Changing a minibinder against Pseudomonas RecX, round by round

The target is the regulatory protein RecX from Pseudomonas, possibly a single domain of it: MRLKAKKLKDRAGLEGYALWMLAQRDMTRHLVKQKLEGYAQDRGDIEPVLERMEVLGYLDDRRFTEVYVRSCRDNRGYGPTKIRMKLKEKGVPNNLIQEFLDEKDECWAQKARELRERRFGEAPVDMVEKNRQMSFLARRGYSFDQIKQSFLAAEDHLA

The starting binder is: MSFEEEFREAARAVLERLKTGNFSPAERKQFLDEAFTLTRKLGKNPEQPELIGSFFEAVREAL

Every structure and binding outcome here is a computer prediction, not a measurement.

Round 1 changes the binder's Lys29 to Trp, Asn45 to Ser and Glu50 to Asp. Lys29 rests on target Leu56 and hydrogen bonds to its backbone, while Asn45 touches target Trp20 and Glu50 touches target Ala12. The variant badly underperforms the starting design in silico, with no reliable binding pose. Bulky tryptophan may be a poor substitute for flexible lysine, but the three changes cannot be separated. The starting design remains the incumbent, the best so far.

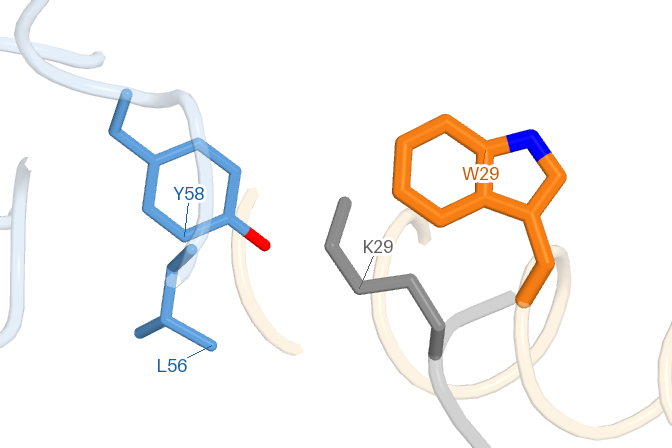
Lys29 to Trp overlaid on the starting pose near target Leu56 and Tyr58, with the old side chain gray, the new one orange and target residues blue. Here and below, any dashes link polar atoms that lie close in one sampled model; the text follows the consensus of the predictions, so the two can differ.

Round 2 tries Gly43 to Thr, Pro46 to Ile and Arg60 to Gln. Gly43, in a loop, grazes target Trp20 and Gln24. Pro46 lies against that same tryptophan, and Arg60 forms a salt bridge with target Glu15 while sitting near the like-charged target Arg52. Predicted binding drops sharply, and no convincing complex forms. Glycine and proline both shape the backbone, so replacing them may disturb the turn into the binder's third helix.

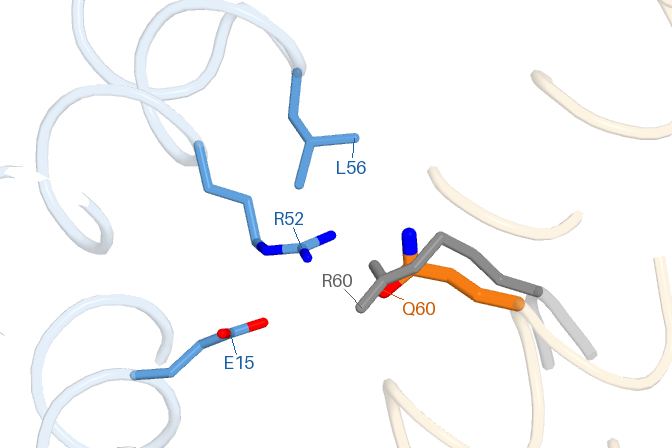
Arg60 to Gln overlaid on the starting pose near target Glu15, Arg52 and Leu56.

In round 3, Phe36 goes to Gln, Pro46 to Asp and Glu50 to Met. Phe36, on the binder's second helix, covers a greasy patch of target Leu19, Leu22, Ala23 and Tyr58. The other two touch target Trp20 and Ala12, respectively. The set is predicted to diminish binding greatly and leaves the pose uncertain. Two nonpolar contacts have turned polar, which is a plausible cost.

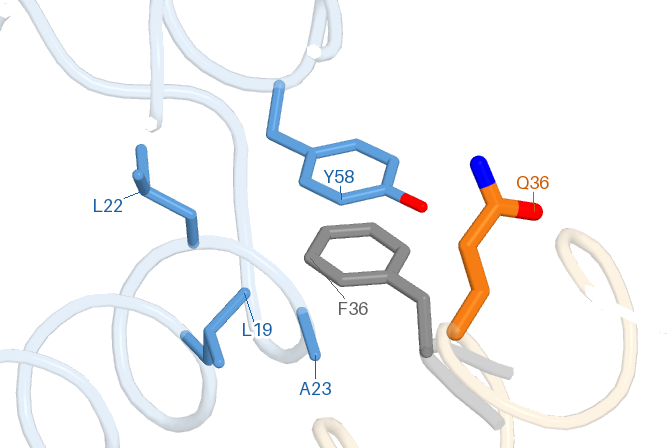
Phe36 to Gln overlaid on the starting pose near target Leu19, Leu22, Ala23 and Tyr58.

Round 4 combines Asp33 to Ala, Phe36 to Leu and Phe56 to Met. Asp33 hydrogen bonds to target Tyr58, and both phenylalanines lean on target Leu19. In silico, the incumbent outperforms this variant by a wide margin, and the variant has no dependable pose. The replacements are all nonpolar, but giving up two rings and a hydrogen bond together may remove too much.

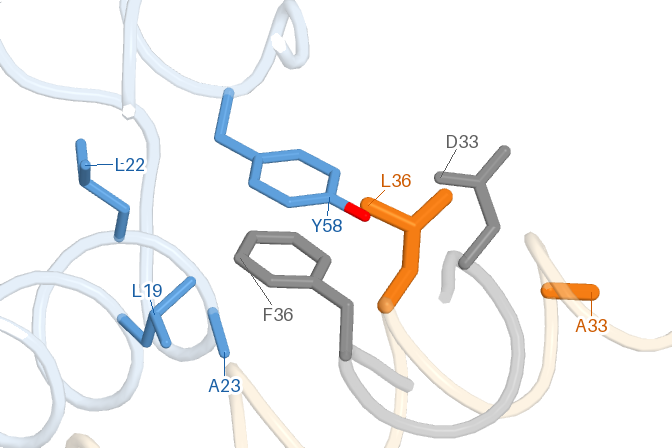
Phe36 to Leu and Asp33 to Ala overlaid on the starting pose near target Leu19, Leu22, Ala23 and Tyr58.

Round 5 pairs Phe36 to Gln with Arg40 to Asn. Both old residues touch target Ala23, and Arg40 also hydrogen bonds to its backbone. Computed binding falls steeply, with no clear placement on the target. Asparagine is probably too short to stand in for arginine, and glutamine again brings a polar group to the greasy patch.

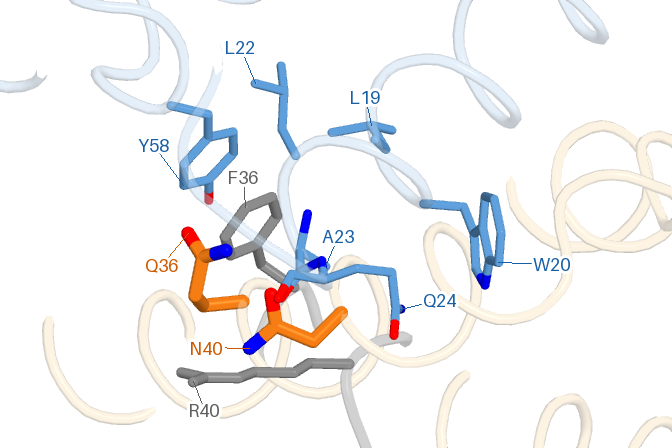
Phe36 to Gln and Arg40 to Asn overlaid on the starting pose near target Leu19, Ala23, Gln24 and Tyr58.

Round 6 brings Lys44 to Arg, Glu50 to Gly and Ile52 to Phe. The backbone of Lys44 hydrogen bonds to target Trp20, Glu50 touches target Ala12, and Ile52 sits over target Gly16 and Leu19. The trio underperforms heavily in silico and finds no trustworthy pose. Glycine could loosen the third helix, or the new ring could be too large where the two proteins come close.

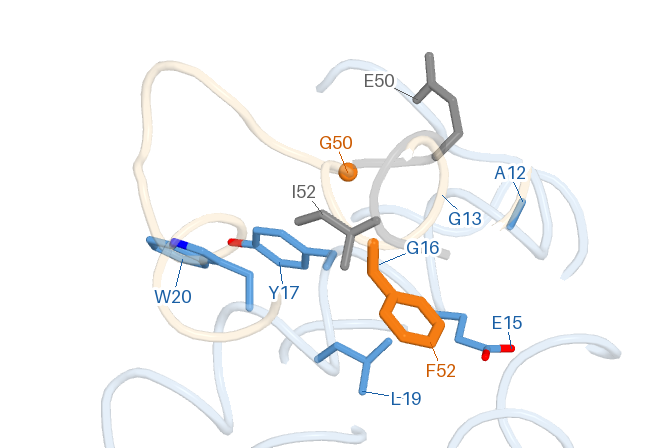
Ile52 to Phe and Glu50 to Gly overlaid on the starting pose near target Ala12, Gly16 and Leu19.

Round 7 changes Phe36 to Val and Lys44 to Phe, at the greasy patch and the loop contact with target Trp20. The pair is predicted to diminish binding severely, and the complex is left unresolved. Valine covers less surface than a ring, and the loop loses a charge, so this may be a loss of contact with nothing to make up for it.

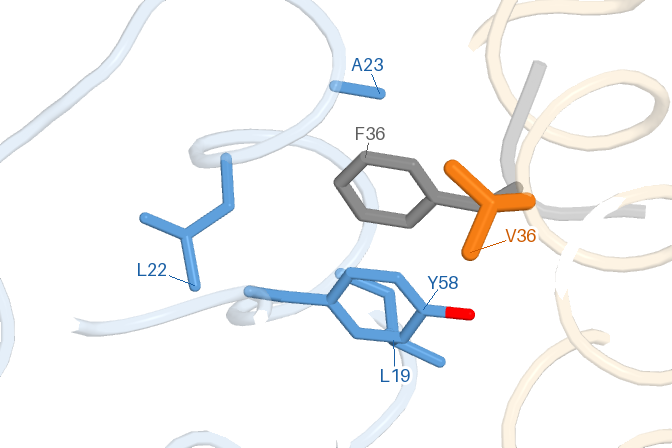
Phe36 to Val near target Leu19, Leu22, Ala23 and Tyr58.

Round 8 takes Phe36 to Pro and Pro46 to Met, replacing the ring beside target Leu19 and the proline against target Trp20. This variant falls far behind the incumbent in silico, without a credible pose. Proline inside a helix cannot donate the usual backbone hydrogen bond, so it may distort the second helix.

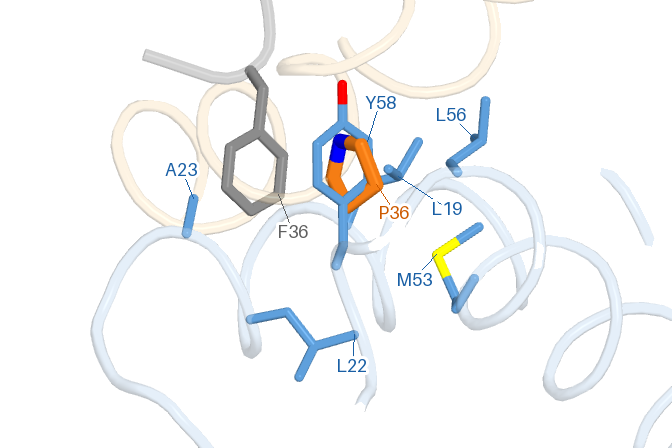
Phe36 to Pro overlaid on the starting pose near target Leu19, Leu22, Ala23 and Tyr58.

Round 9 tests Phe36 to Asn and Arg40 to Tyr, the two neighbors that meet at target Ala23. Modelled binding is much weaker, and no firm pose emerges. Asparagine is a poor chemical match for the nonpolar patch, and stiff tyrosine may not reproduce arginine's bond to the target backbone. The starting design stays in place.

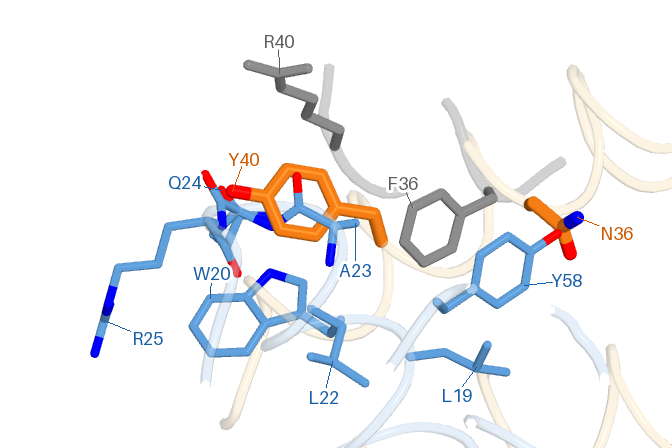
Arg40 to Tyr and Phe36 to Asn overlaid on the starting pose near target Leu19, Ala23, Gln24 and Tyr58.

Round 10 changes Phe3 to Glu, Phe36 to Val and Pro49 to Phe. Phe3, on the first helix, has no lasting contact with the target. Phe36 covers the greasy patch, and Pro49 touches target Lys9, Gly13, Gly16 and Tyr17. The variant plainly outperforms the incumbent in silico, and all three changes carry forward.

Phe49 now lies against target Leu8, Tyr17 and Trp20. Val36 keeps only target Ala23 and Tyr58, and Glu3 stays off the interface. The loop also shifts: Leu42 takes over the backbone hydrogen bond to target Trp20, Lys44 settles against target Tyr17 and Trp20, and Asn45 and Pro46 leave the tryptophan. A new ring beside two target aromatics is an attractive explanation, though it is not tested alone. Val36 also appeared in round 7, so its effect seems to depend on the accompanying changes.

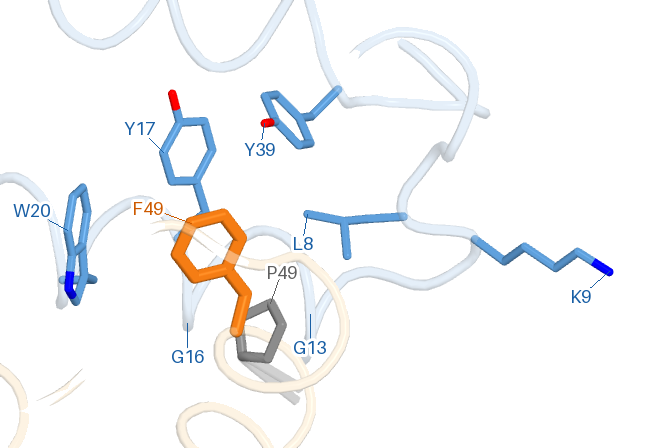
Pro49 to Phe near target Leu8, Gly13, Gly16, Tyr17 and Trp20.

Round 11 tries Glu3 to Phe, Arg40 to Met and Phe49 to Ala. Glu3 is away from the target, Arg40 bonds to the backbone of target Ala23, and Phe49 meets target Leu8, Tyr17 and Trp20. Together they are predicted to diminish binding drastically, and the pose becomes unreliable. Alanine cannot fill the ring's space and methionine cannot make arginine's side-chain bond, so either loss could matter.

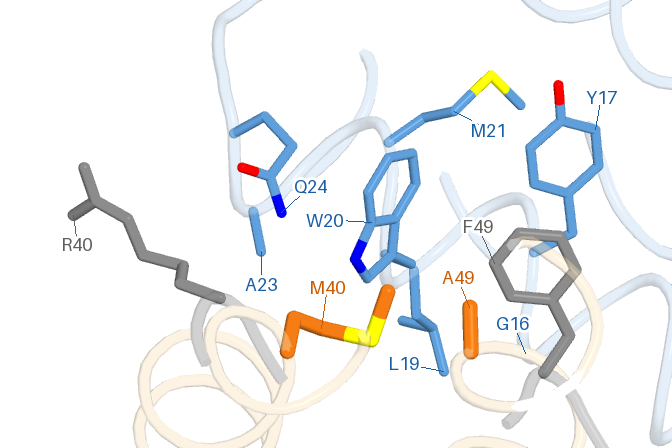
Phe49 to Ala and Arg40 to Met overlaid on the incumbent's pose near target Tyr17, Trp20 and Ala23.

Round 12 pairs Thr39 to Glu with Pro46 to Tyr. Thr39 rests on target Trp20, and Pro46 now touches target Lys6 and Tyr39. The result is a large underperformance in silico, with no well-defined complex. A charge pressed against the tryptophan may be costly, as may losing proline at the start of the third helix.

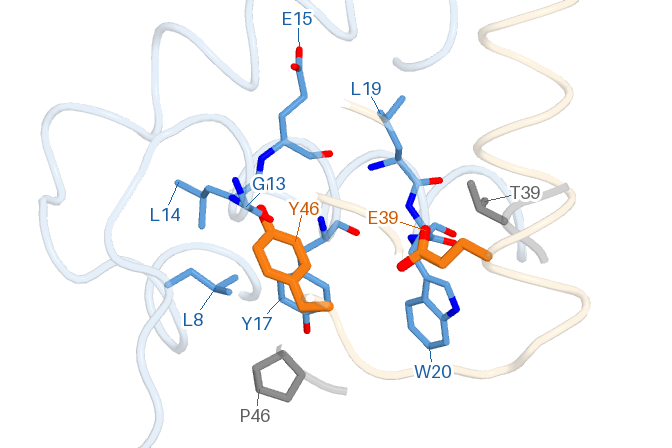
Pro46 to Tyr and Thr39 to Glu overlaid on the incumbent's pose near target Tyr17, Leu19 and Trp20.

Round 13 changes Thr39 to Ile and Glu50 to Asp. Thr39 touches target Trp20, while Glu50 only brushes target Leu8 and Gly13. The pair is predicted to boost binding greatly, and this variant becomes the incumbent.

Ile39 reaches both target Leu19 and Trp20. It is branched like threonine but larger and wholly nonpolar, which probably suits that surface. Asp50 hydrogen bonds to the backbone of target Gly13, although it sits near the like-charged target Asp10. Elsewhere, Arg40 gains a backbone hydrogen bond to target Gln24, Phe49 reaches target Gly13, and Phe56 reaches target Tyr58. Asp33 loses its bonds to target Tyr58, and Lys44 leaves target Tyr39. The gain belongs to the two changes jointly.

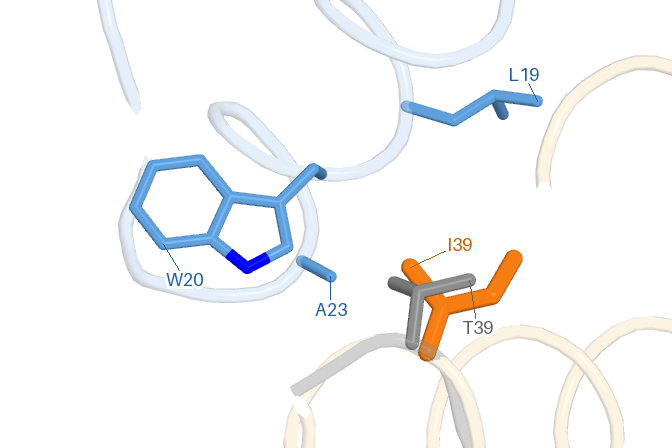
Thr39 to Ile near target Leu19, Trp20 and Ala23.

Round 14 combines Lys44 to Arg, Asn45 to Ser and Arg60 to Gln. Lys44 lies across target Tyr17 and Trp20, Asn45 has no steady contact, and Arg60 rests against target Arg52 despite their shared charge. The variant plainly underperforms in silico and is set aside. Arg44 retains only target Trp20, Ser45 remains out of contact, and Gln60 skims target Arg52 and Leu56. The binder's Glu57 also loses its salt bridge to target Arg52. These small losses may add up.

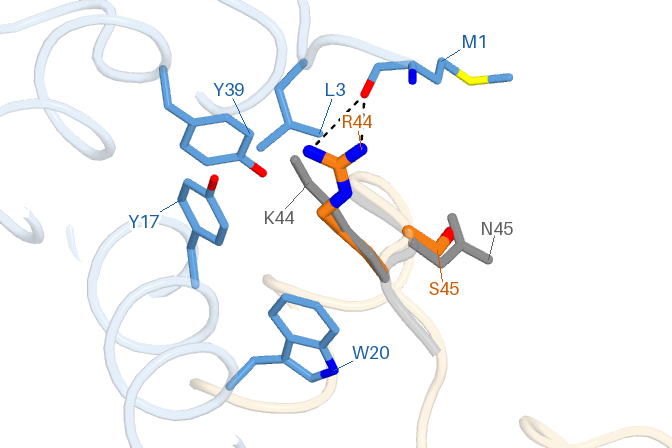
Lys44 to Arg and Asn45 to Ser near target Tyr17, Trp20 and Tyr39.

In round 15, Ile39 goes to Arg, Asp50 to Glu and Glu57 to Lys. Ile39 sits on target Leu19 and Trp20, Asp50 bonds to target Gly13, and Glu57 pairs with target Arg52 while lying near target Glu15. Predicted binding collapses, along with confidence in the pose. Likely causes are a charge on the nonpolar surface, as in round 12, and a lysine facing the target's arginine.

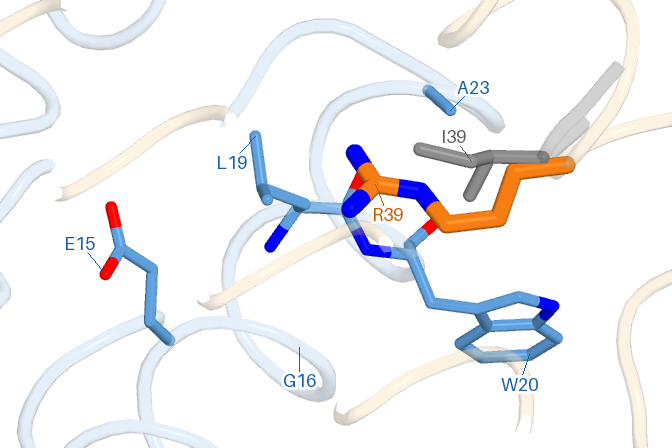
Ile39 to Arg overlaid on the incumbent's pose near target Leu19, Trp20 and Ala23.

Round 16 tries Arg12 to Glu and Lys44 to Arg. Arg12 makes no regular contact with the target, while Lys44 covers target Tyr17 and Trp20. The variant roughly matches the incumbent in silico, and neither change is kept. Glu12 stays clear of the interface. Arg44 holds on to target Trp20 and hydrogen bonds to target Tyr17 and Tyr39, perhaps an even trade for lysine's packing. Arginine can evidently fit here, so it is unlikely to explain round 14 alone.

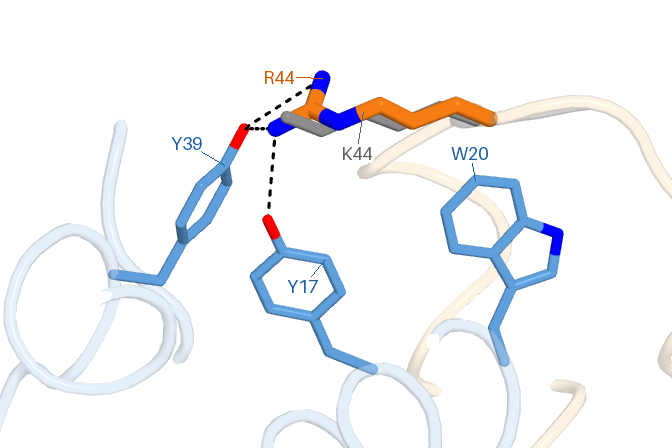
Lys44 to Arg near target Tyr17, Trp20 and Tyr39.

Round 17 brings Arg40 to Asp, Phe49 to Ile and Glu57 to Gln. Arg40 bonds to target Ala23 and Gln24, Phe49 spans target Gly13, Gly16, Tyr17 and Trp20, and Glu57 has its salt bridge to target Arg52. The incumbent far outperforms this variant in silico, and no secure pose is found. Each change could cost something: aspartate lacks arginine's reach and hydrogen bond donors, isoleucine lacks a flat ring, and glutamine lacks the charge.

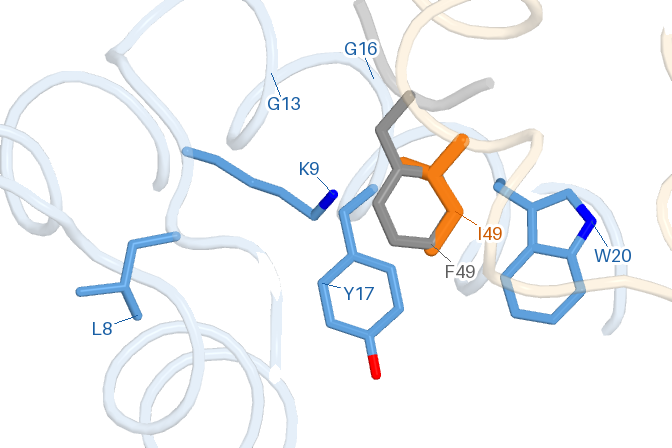
Phe49 to Ile near target Gly13, Gly16, Tyr17 and Trp20.

Round 18 pairs Asp50 to Glu with Arg60 to Gln. Asp50 bonds to the backbone of target Gly13, and both old residues sit near like charges, target Asp10 and Arg52 respectively. Predicted binding is essentially unchanged, so the incumbent stays. Glu50 loses the hydrogen bond and remains near target Asp10, while Gln60 swaps a repulsion for a hydrogen bond to target Arg52. The effects may cancel, or both may be small, which would point to Ile39 as the larger contributor in round 13.

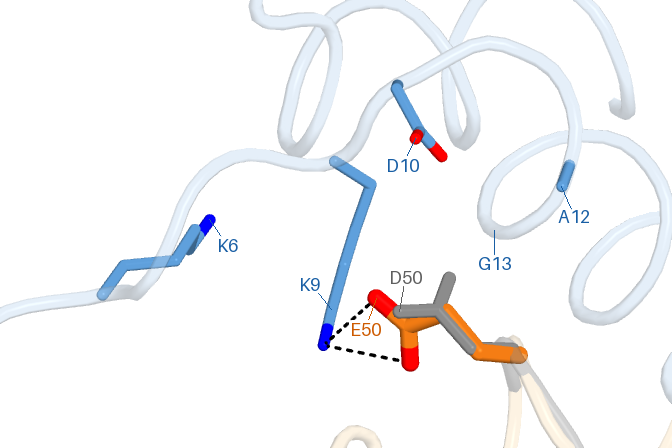
Asp50 to Glu near target Lys9, Asp10 and Gly13.

The best design overall comes from round 13 and carries Phe3 to Glu, Phe36 to Val, Thr39 to Ile, Pro49 to Phe and Glu50 to Asp. It far outperforms the start in silico, with a confidently predicted interface. Its sequence is: MSEEEEFREAARAVLERLKTGNFSPAERKQFLDEAVTLIRKLGKNPEQFDLIGSFFEAVREAL

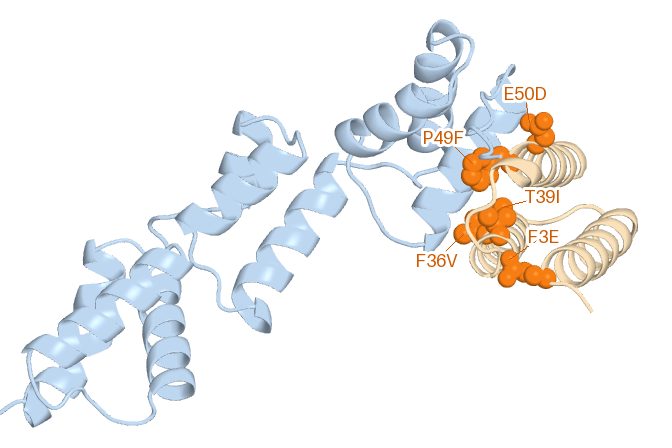
The whole final complex, with the target pale blue, the binder pale orange and side chains that differ from the start as orange spheres.

The predictions favor a binder that covers the target's helical face from Gly13 to Ala23 with nonpolar side chains, especially around target Trp20. That means an aromatic ring at binder position 49, over the target's two glycines, Tyr17 and Trp20, and a branched hydrophobic residue at position 39, against target Leu19 and Trp20. The binder's Ile52 adds packing on target Gly16 and Trp20, and its Phe56 on target Leu19, Leu56 and Tyr58. With these in place, valine suffices at position 36.

Around that core, the favored design keeps Arg40 bonded to target Ala23 and Gln24, the backbone of Leu42 bonded to target Trp20, Pro46 at the start of the third helix, and Glu57 paired with target Arg52. There appears to be latitude for lysine or arginine at binder position 44, and for glutamate at 50 together with glutamine at 60.

The predictions disfavor variants with a charge at binder position 39, a polar residue or proline at 36, alanine or isoleucine in place of Phe49, or a replacement for Arg40, Pro46 or Glu57. Every round made several changes at once, so these preferences are inferred from combinations, and none is established for a single residue.